The target is a secretion system C-terminal sorting domain-containing protein from Flavobacterium sp.

Target sequence: MDGISYYPNPVKEELHLTWNLVANKLVKSIYLHDLNGRVLKTYSNLEHTSSYKISFFDYPQGTYLVVVQYNTNEQKTIKIVKK

Starting antibody Fv, with heavy (HC) and light (LC) chains each numbered sequentially: VH: QVQLQQPGAELVRPGASVKLSCKASGYTYDNVFINWFKQRPDQGLEWIGRILVIFDIVHYNQKFKDKAILTVDRSSSTAYMQLSSLTSEDSAVYYCTRTAIGGDLELTLEYWGQGTSVTVSS VL: DVVMTQTPLSLPVSLGDQASISCRSSQTIDDKNGNNYLHWYLQKPGQSPKLLIYKISNRASGVPDRFSGSGSGTDFTLKISRVEAEDLGVYFCSQSSTDVYTFGGGTKLEIK

The two are predicted to dock like this:
Amino acid sequence: MDGISYYPNPVKEELHLTWNLVANKLVKSIYLHDLNGRVLKTYSNLEHTSSYKISFFDYPQGTYLVVVQYNTNEQKTIKIVKK
Amino acid sequence: QVQLQQPGAELVRPGASVKLSCKASGYTYDNVFINWFKQRPDQGLEWIGRILVIFDIVHYNQKFKDKAILTVDRSSSTAYMQLSSLTSEDSAVYYCTRTAIGGDLELTLEYWGQGTSVTVSS
Amino acid sequence: DVVMTQTPLSLPVSLGDQASISCRSSQTIDDKNGNNYLHWYLQKPGQSPKLLIYKISNRASGVPDRFSGSGSGTDFTLKISRVEAEDLGVYFCSQSSTDVYTFGGGTKLEIK
């Protein structure tokens, strides 16, 4: 299974995401959303990466959605709890 | 093509419950919100709530938290709204809508079902 | 809850006229990132609402350029430059910027 590894969850300060570079399926962007679906932050131009760190330091406690957008237009959505 | 199929009408008795369906066809069902709305001729549109399908996370308008229960069956691509303790005030057309997570059309109501007319008669 | 107030409630027009519909929110609805989730829908008789304009001024796919949206703060406007028969129905503004989505009461566009 080609997936996104992420830790820690719950997160206190930084969320670490890692993935394998697959020739036909690159991570293009990552979006941070609240549970209402509003975009809080966009991280772009990730096609040559296999990891990314998202700071949660300034976000209040709660549940967040991390949406990984692939260059194939597929998405993977991850539920993250900030404590 | 995304399509949302709702039954056209439901006739129910006061005090009973009804479970309204919203069947999606098209592509992937999991990465969406399904919203529900109530429309009466004299009161316009009211938002009841939404469900984030992939995680079964529901947010209700507080006005409807004791009236409606939102669920999904991902295996059949069908969202449900159960309305309880029906009164004449619940007679309305109920719509479901589908919105993808993210993108330019986030938090819009791009795809609408045709609506279910619920009539509560005593 | 954010109250959305539309005027007029009824707007009789002749075909070819310009139409203007106002929507006022009870508070500003910009989010922390400056996004404003103010939308316009048209509901034709016997049909579901259809998205016309999203985020104040963006036309949805297939919506003719005679439709335009504008506004800021608490005051928003939908304009139709030349009304056609297909444009008749009830127009709703809505906001989805807050936790409880709310709609205006509607403006019925009808032929004189």
């Amino acid at each position: 299974m080609d997936g996104i590894s992420y830790y820690p969850n719950p997160v206190k300060e930084e969320l670490h995401l890692t993935w394998n570079l697959v020739a036909n399926k690159l991570v293009k962007s990552i979006y941070l959303h609240d549970l209402n679906g509003r975009v809080l932050k966009t991280y772009s131009n990730l096609e040559h990466t296999s990891s990314y760190k998202i700071s949660f330091f300034d976000y209040p406690q709660g549940t967040y959605l991390v949406v990984v957008q692939y260059n194939t237009n597929e998405q993977k959505t991850i539920k993250i709890v900030k404590k | 093509q995304v399509q949302l199929q709702q039954p056209g009408a439901e006739l129910v008795r006061p005090g009973a419950s009804v479970k309204l369906s919203c069947k999606a066809s098209g592509y992937t069902y999991d990465n969406v919100f399904i919203n529900w709305f109530k429309q009466r001729p004299d009161q316009g549109l009211e938002w009841i709530g939404r469900i984030l399908v992939i995680f079964d996370i529901v947010h209700y308008n507080q006005k409807f938290k004791d009236k409606a229960i939102l669920t999904v069956d991902r295996s059949s691509s069908t969202a449900y709204m159960q309305l309880s303790s029906l009164t004449s005030e619940d007679s309305a057309v109920y719509y479901c809508t589908r919105t993808a997570i993210g993108g330019d059309l986030e938090l819009t109501l791009e795809y609408w079902g045709q609506g279910t007319s619920v009539t509560v008669s005593s | 809850d954010v109250v959305m107030t539309q005027t007029p409630l009824s707007l009789p027009v002749s075909l070819g006229d310009q139409a203007s519909i106002s929507c006022r929110s009870s508070q500003t609805i910009d989010d922390k990132n400056g996004n404003n989730y103010l939308h316009w829908y048209l509901q034709k008789p016997g049909q579901s609402p259809k998205l016309l304009i999203y985020k104040i001024s963006n036309r949805a796919s297939g919506v003719p350029d005679r439709f335009s949206g504008s506004g800021s703060g608490t005051d928003f406007t939908l304009k139709i430059s030349r009304v056609e028969a297909e444009d008749l129905g009830v127009y709703f503004c809505s906001q989805s910027s807050t936790d409880v989505y709310t709609f205006g009461g509607g403006t019925k566009l009808e032929i004189k």

All structures and outcomes here are computed predictions, not laboratory measurements.

## Mutant 1

HC F55→D with LC Y37→D is predicted to be very damaging. In the starting design, HC F55 in CDR-H2 lies against target L65, T77, I78 and K79, while LC Y37 in CDR-L1 meets target R38. The mutant cannot be placed reliably, plausibly because small, charged aspartates cannot replace aromatic packing.

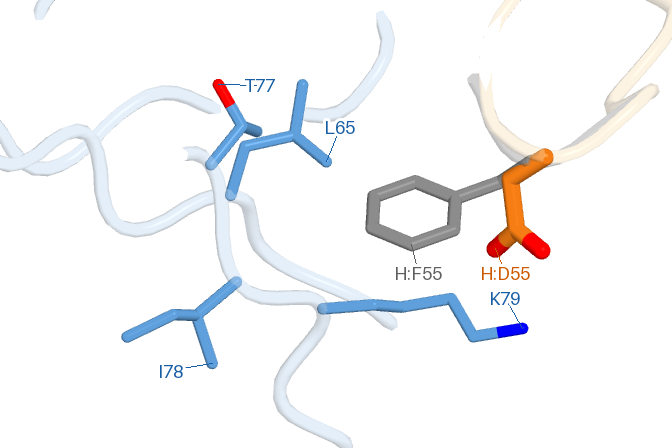
HC F55→D overlaid on the earlier pose near target L65, T77, I78 and K79, with the old side chain gray, the new orange and target residues blue. Dashes in these pictures mark polar contacts in a single prediction; the text follows the consensus of the predictions, so the two can differ.

## Mutant 2

With HC F33→H and HC E106→I, predicted affinity falls sharply. HC F33 in CDR-H1 normally covers target G37, and HC E106 in CDR-H3 touches target V39. No dependable pose emerges. Polar histidine may cover the glycine less well, though either substitution could be responsible.

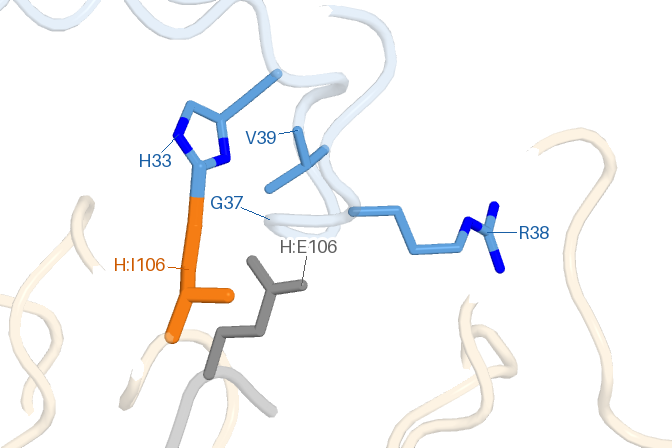
HC E106→I near target H33, G37, R38 and V39.

## Mutant 3

HC F33→W with LC Y101→W is predicted to be tolerated, without gain. The HC tryptophan leaves target G37 and only grazes target L35, while LC 101 loses its faint contact with target N36. Hydrogen bonds from HC R50 and LC D99 to that asparagine also vanish, so the contacts do not explain the tolerance.

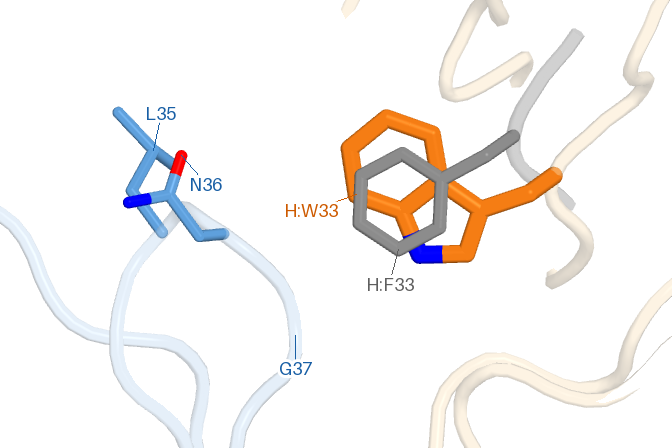
HC F33→W beside target L35, N36 and G37.

## Mutant 4

HC L52→V and HC F55→Y are predicted to diminish binding greatly. Both original CDR-H2 residues rest on target L65, and the mutant has no convincing placement. Valine shortens one side chain and tyrosine adds a hydroxyl to the other; either might disturb a close hydrophobic fit.

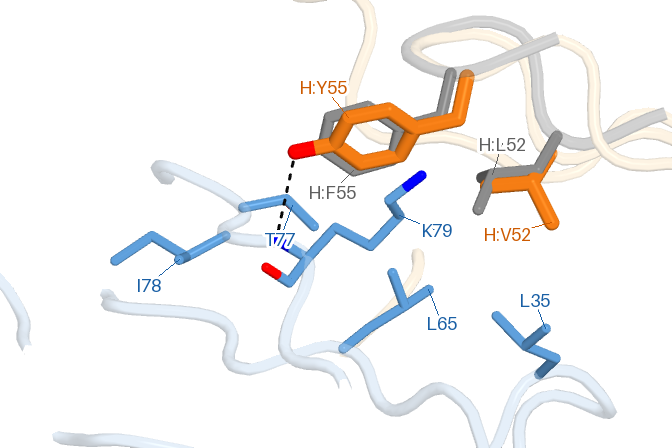
HC L52→V and HC F55→Y near target L35, L65, T77, I78 and K79.

## Mutant 5

After HC G102→D and HC E106→G, predicted binding is essentially unchanged. HC 102 skims target H33 as either residue. HC 106 gives up target V39, and HC F55 loses target I78, suggesting that these contacts are dispensable.

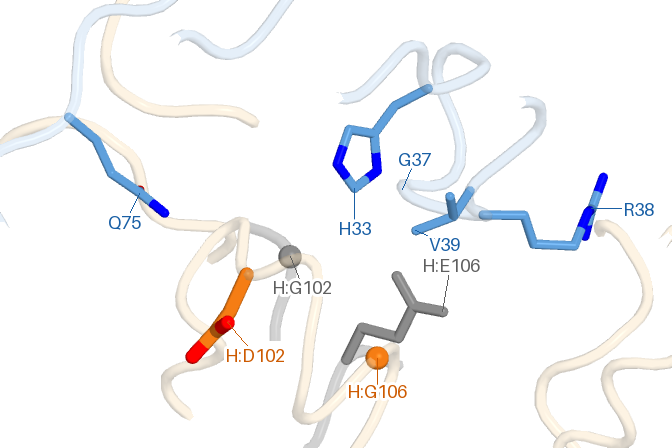
HC G102→D and HC E106→G near target H33, V39 and Q75.

## Mutant 6

HC H59→Y with HC I101→Q is predicted to be harmful. Originally, HC H59 in CDR-H2 contacts target L35 and HC I101 in CDR-H3 contacts target H33. The new pose is uncertain, but glutamine may be too polar for the strand surface facing HC 101.

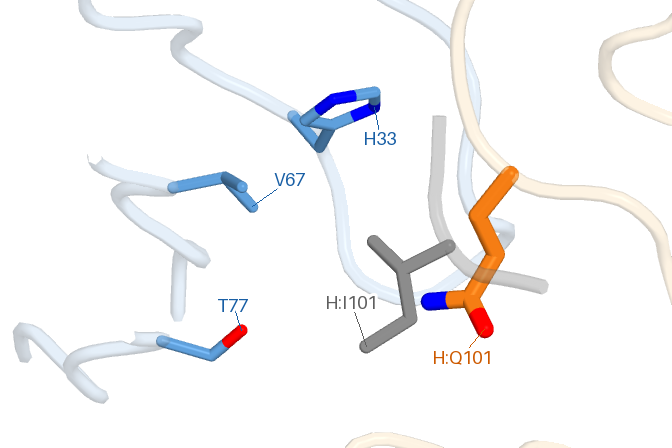
HC I101→Q overlaid on the earlier pose near target H33, V67 and T77.

## Mutant 7

With HC F55→W and HC L107→W, predicted binding is greatly reduced. HC F55 sits on the target's strands, and HC L107 in CDR-H3 lies against target loop residues G37 and R38. Tryptophan may crowd either site, although there is no trustworthy pose to confirm this.

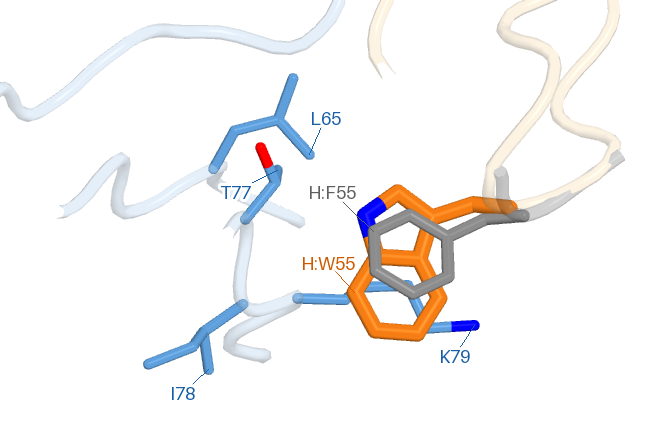
HC F55→W overlaid on the earlier pose near target L65, T77, I78 and K79.

## Mutant 8

HC R50→Y with HC L107→F is predicted to be very harmful. HC R50 in CDR-H2 lies against target N36 and hydrogen-bonds to it. Tyrosine may not reproduce that geometry, and phenylalanine may fit poorly over target G37 and R38. The mutant's placement is unresolved, and the starting design remains the best design so far.

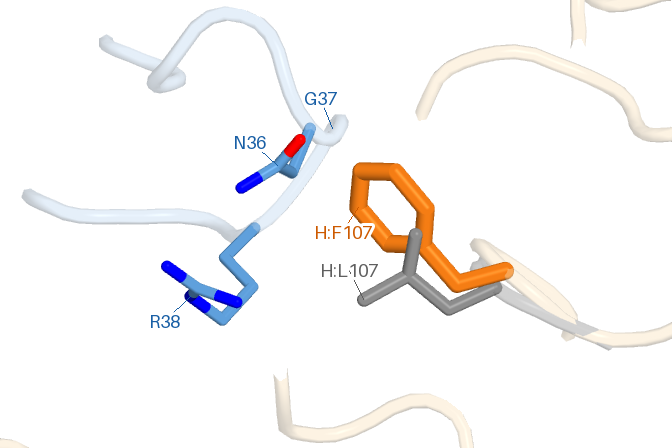
HC L107→F overlaid on the earlier pose near target N36, G37 and R38.

## Mutant 9

HC N31→D and HC H59→R are predicted to boost binding. HC 31 in CDR-H1, which only brushed target Q75 and T77, now hydrogen-bonds to the threonine. HC 59 trades packing against target L35 for a hydrogen bond to target N36, and HC I101 gains target L65. Aspartate is a good acceptor and arginine a long-reaching donor, so either could help. Both are carried forward.

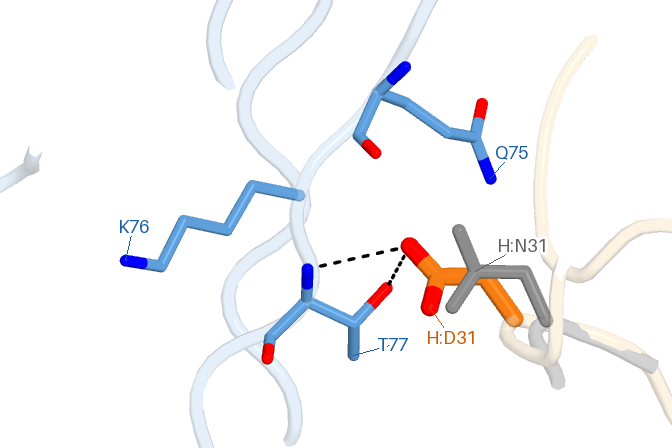
HC N31→D beside target Q75, K76 and T77.

## Mutant 10

On adding HC F33→R and HC R50→K, predicted affinity falls steeply. In the best design so far, HC F33 covers target N36 and G37, while HC R50 hydrogen-bonds to target N36 and the target L35 backbone. No reliable pose remains. Lysine may not match arginine's branched hydrogen bonding, and another positive charge nearby may be unwelcome.

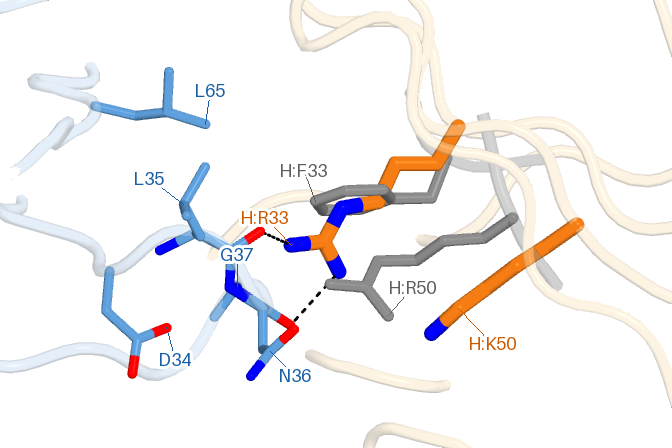
HC F33→R and HC R50→K near target L35, N36 and G37.

## Mutant 11

With HC I101→L and HC G103→R, predicted affinity rises sharply. Leucine keeps target H33, L65 and V67, loses target T77, and hydrogen-bonds through its backbone to target Q75. HC G102 gains a backbone hydrogen bond to target H33, and HC D31 settles against target Q75 and T77.

HC 103, previously without lasting contact, only grazes target V39. Better seating of CDR-H3 may explain the gain, but neither substitution is tested alone. Both are kept.

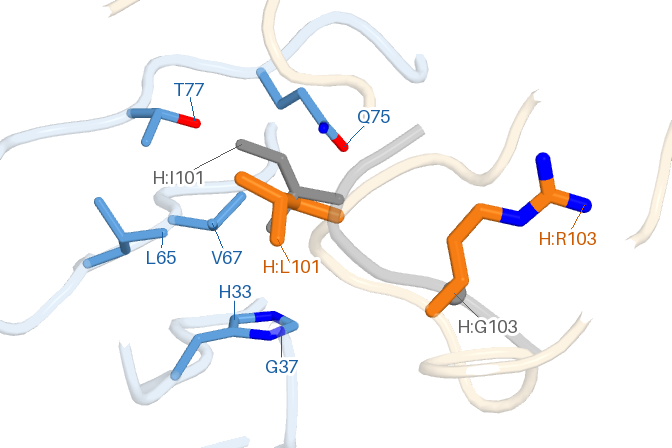
HC I101→L and HC G103→R near target H33, L65, V67 and Q75.

## Mutant 12

LC S96→D and LC Y101→P, both in CDR-L3, are predicted to be harmless. LC 96 goes from brushing target R38 to hydrogen-bonding it through the antibody backbone, with no salt bridge. LC 101 loses its marginal touch on target N36. HC F55 gains target I78 as HC D31 loses packing against target T77. These shifts may cancel, and the pair is not kept.

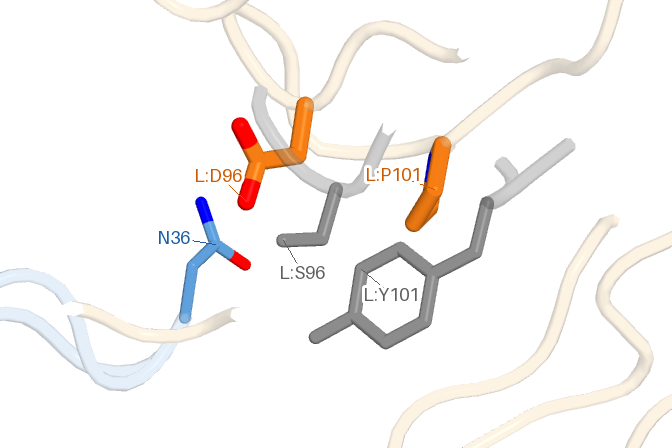
LC S96→D and LC Y101→P near target N36.

## Mutant 13

HC L101→F with LC Y37→E is predicted to diminish binding. Phenylalanine keeps most of leucine's contacts but exchanges target H33 for target T77, while glutamate still lies against target R38 without a salt bridge. HC L107 also loses target G37. The losses may outweigh new hydrogen bonds from HC R50 and LC Y101 to the target loop's backbone.

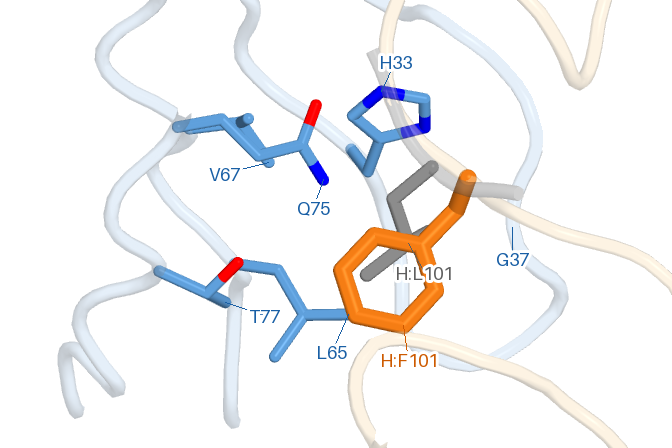
HC L101→F near target H33, L65, V67 and T77.

## Mutant 14

LC S97→G and LC Y101→K leave predicted binding about the same. LC 97 retains its hydrogen bond to target R38, which uses the antibody backbone and so needs no side chain. LC 101 no longer skims target N36. HC E106 and HC L107 lose their packing on the target loop, perhaps offset by HC F33 reaching target L35 and HC F55 reaching target I78. Neither substitution is retained.

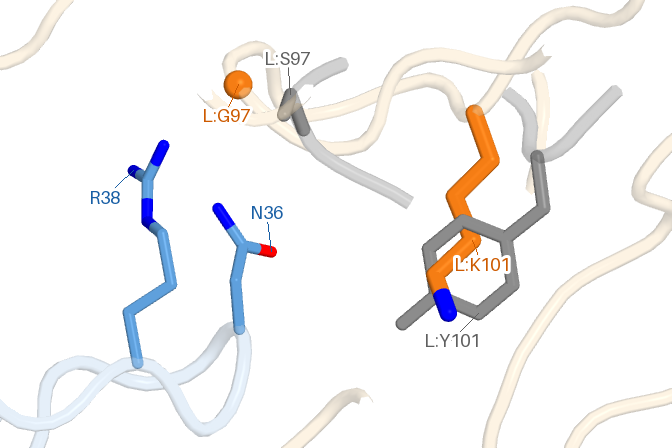
LC S97→G and LC Y101→K near target N36 and R38.

## Mutant 15

HC L101→D with HC L107→I is predicted to be severely damaging. The mutant cannot be positioned with confidence. Aspartate would put a charge where leucine meets hydrophobic target L65 and V67, a likely penalty. Isoleucine's different branching could also spoil the fit at target G37 and R38.

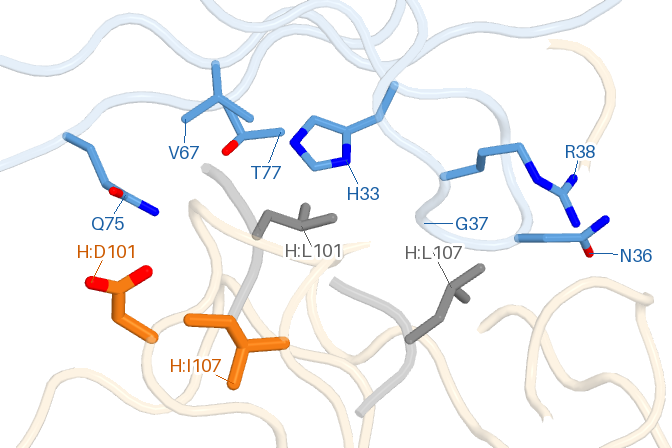
HC L101→D and HC L107→I overlaid on the earlier pose near target H33, G37, R38 and V67.

## Mutant 16

HC D104→P with LC D99→S is predicted to be advantageous. Before and after, HC 104 has no stable target contact and LC 99 only brushes target N36. The gains lie elsewhere: HC L101 meets target T77, HC R103 meets target Y31, and HC E106 meets target H33. Proline may stiffen CDR-H3 in a useful shape, or removing negative charge may help. Both substitutions are kept.

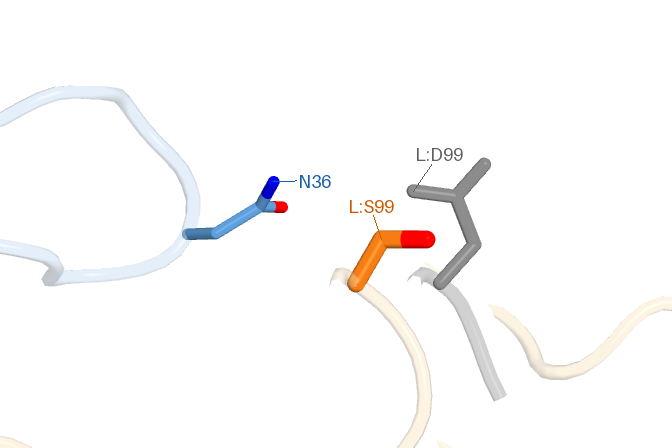
LC D99→S beside target N36.

## Mutant 17

With HC R103→Y and LC N33→M, predicted binding is effectively unchanged. Tyrosine keeps target Y31 and V39 and replaces a hydrogen bond to target T42 with packing. In CDR-L1, methionine keeps target L40 and adds target V39, whose backbone loses a hydrogen bond from LC N35. Extra packing seems to balance lost polar bonds, and the pair is not adopted.

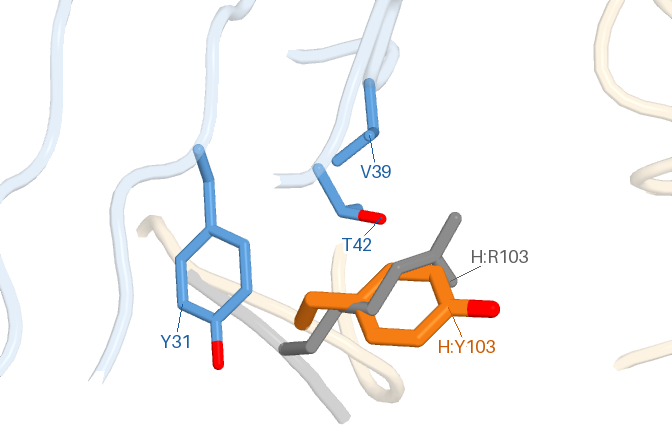
HC R103→Y near target Y31, V39 and T42.

## What the predictions favor

Mutant 16 is the best overall, with predicted binding greatly improved over the start. It carries HC N31→D, HC H59→R, HC I101→L, HC G103→R, HC D104→P and LC D99→S.

Final design: VH: QVQLQQPGAELVRPGASVKLSCKASGYTYDDVFINWFKQRPDQGLEWIGRILVIFDIVRYNQKFKDKAILTVDRSSSTAYMQLSSLTSEDSAVYYCTRTALGRPLELTLEYWGQGTSVTVSS VL: DVVMTQTPLSLPVSLGDQASISCRSSQTIDDKNGNNYLHWYLQKPGQSPKLLIYKISNRASGVPDRFSGSGSGTDFTLKISRVEAEDLGVYFCSQSSTSVYTFGGGTKLEIK

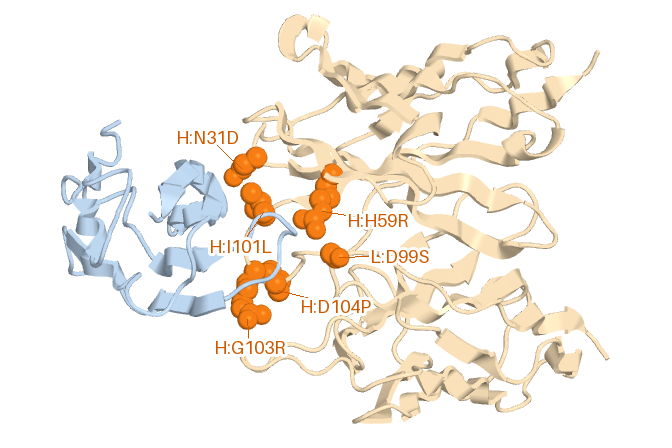
The final complex, with the target pale blue, the antibody pale orange and side chains that differ from the start as orange spheres.

Because substitutions come in pairs, preferences at single positions are inferences. The predictions favor hydrophobic cover for the strands around target L65: leucine at HC 52 and HC 101, and phenylalanine at HC 55. Alongside, HC D31 offers a hydrogen-bond acceptor to target Q75 and T77, and a large residue at HC 103, arginine or tyrosine, reaches target Y31, V39 and T42.

On the target's L35–V39 loop, they favor arginine donors at HC 50 and HC 59 for target N36, with packing from HC F33, HC I57, HC L107 and LC Y37. Acidic LC D31 forms a salt bridge with target R38. HC P104 and LC S99 may help indirectly, while LC 101 accepts varied side chains.

The predictions argue against polar or charged residues at HC 101, and against replacing HC R50, HC F55, HC L107 or LC Y37. Even conservative substitutions at those three HC positions appear only in mutants with much weaker predicted binding.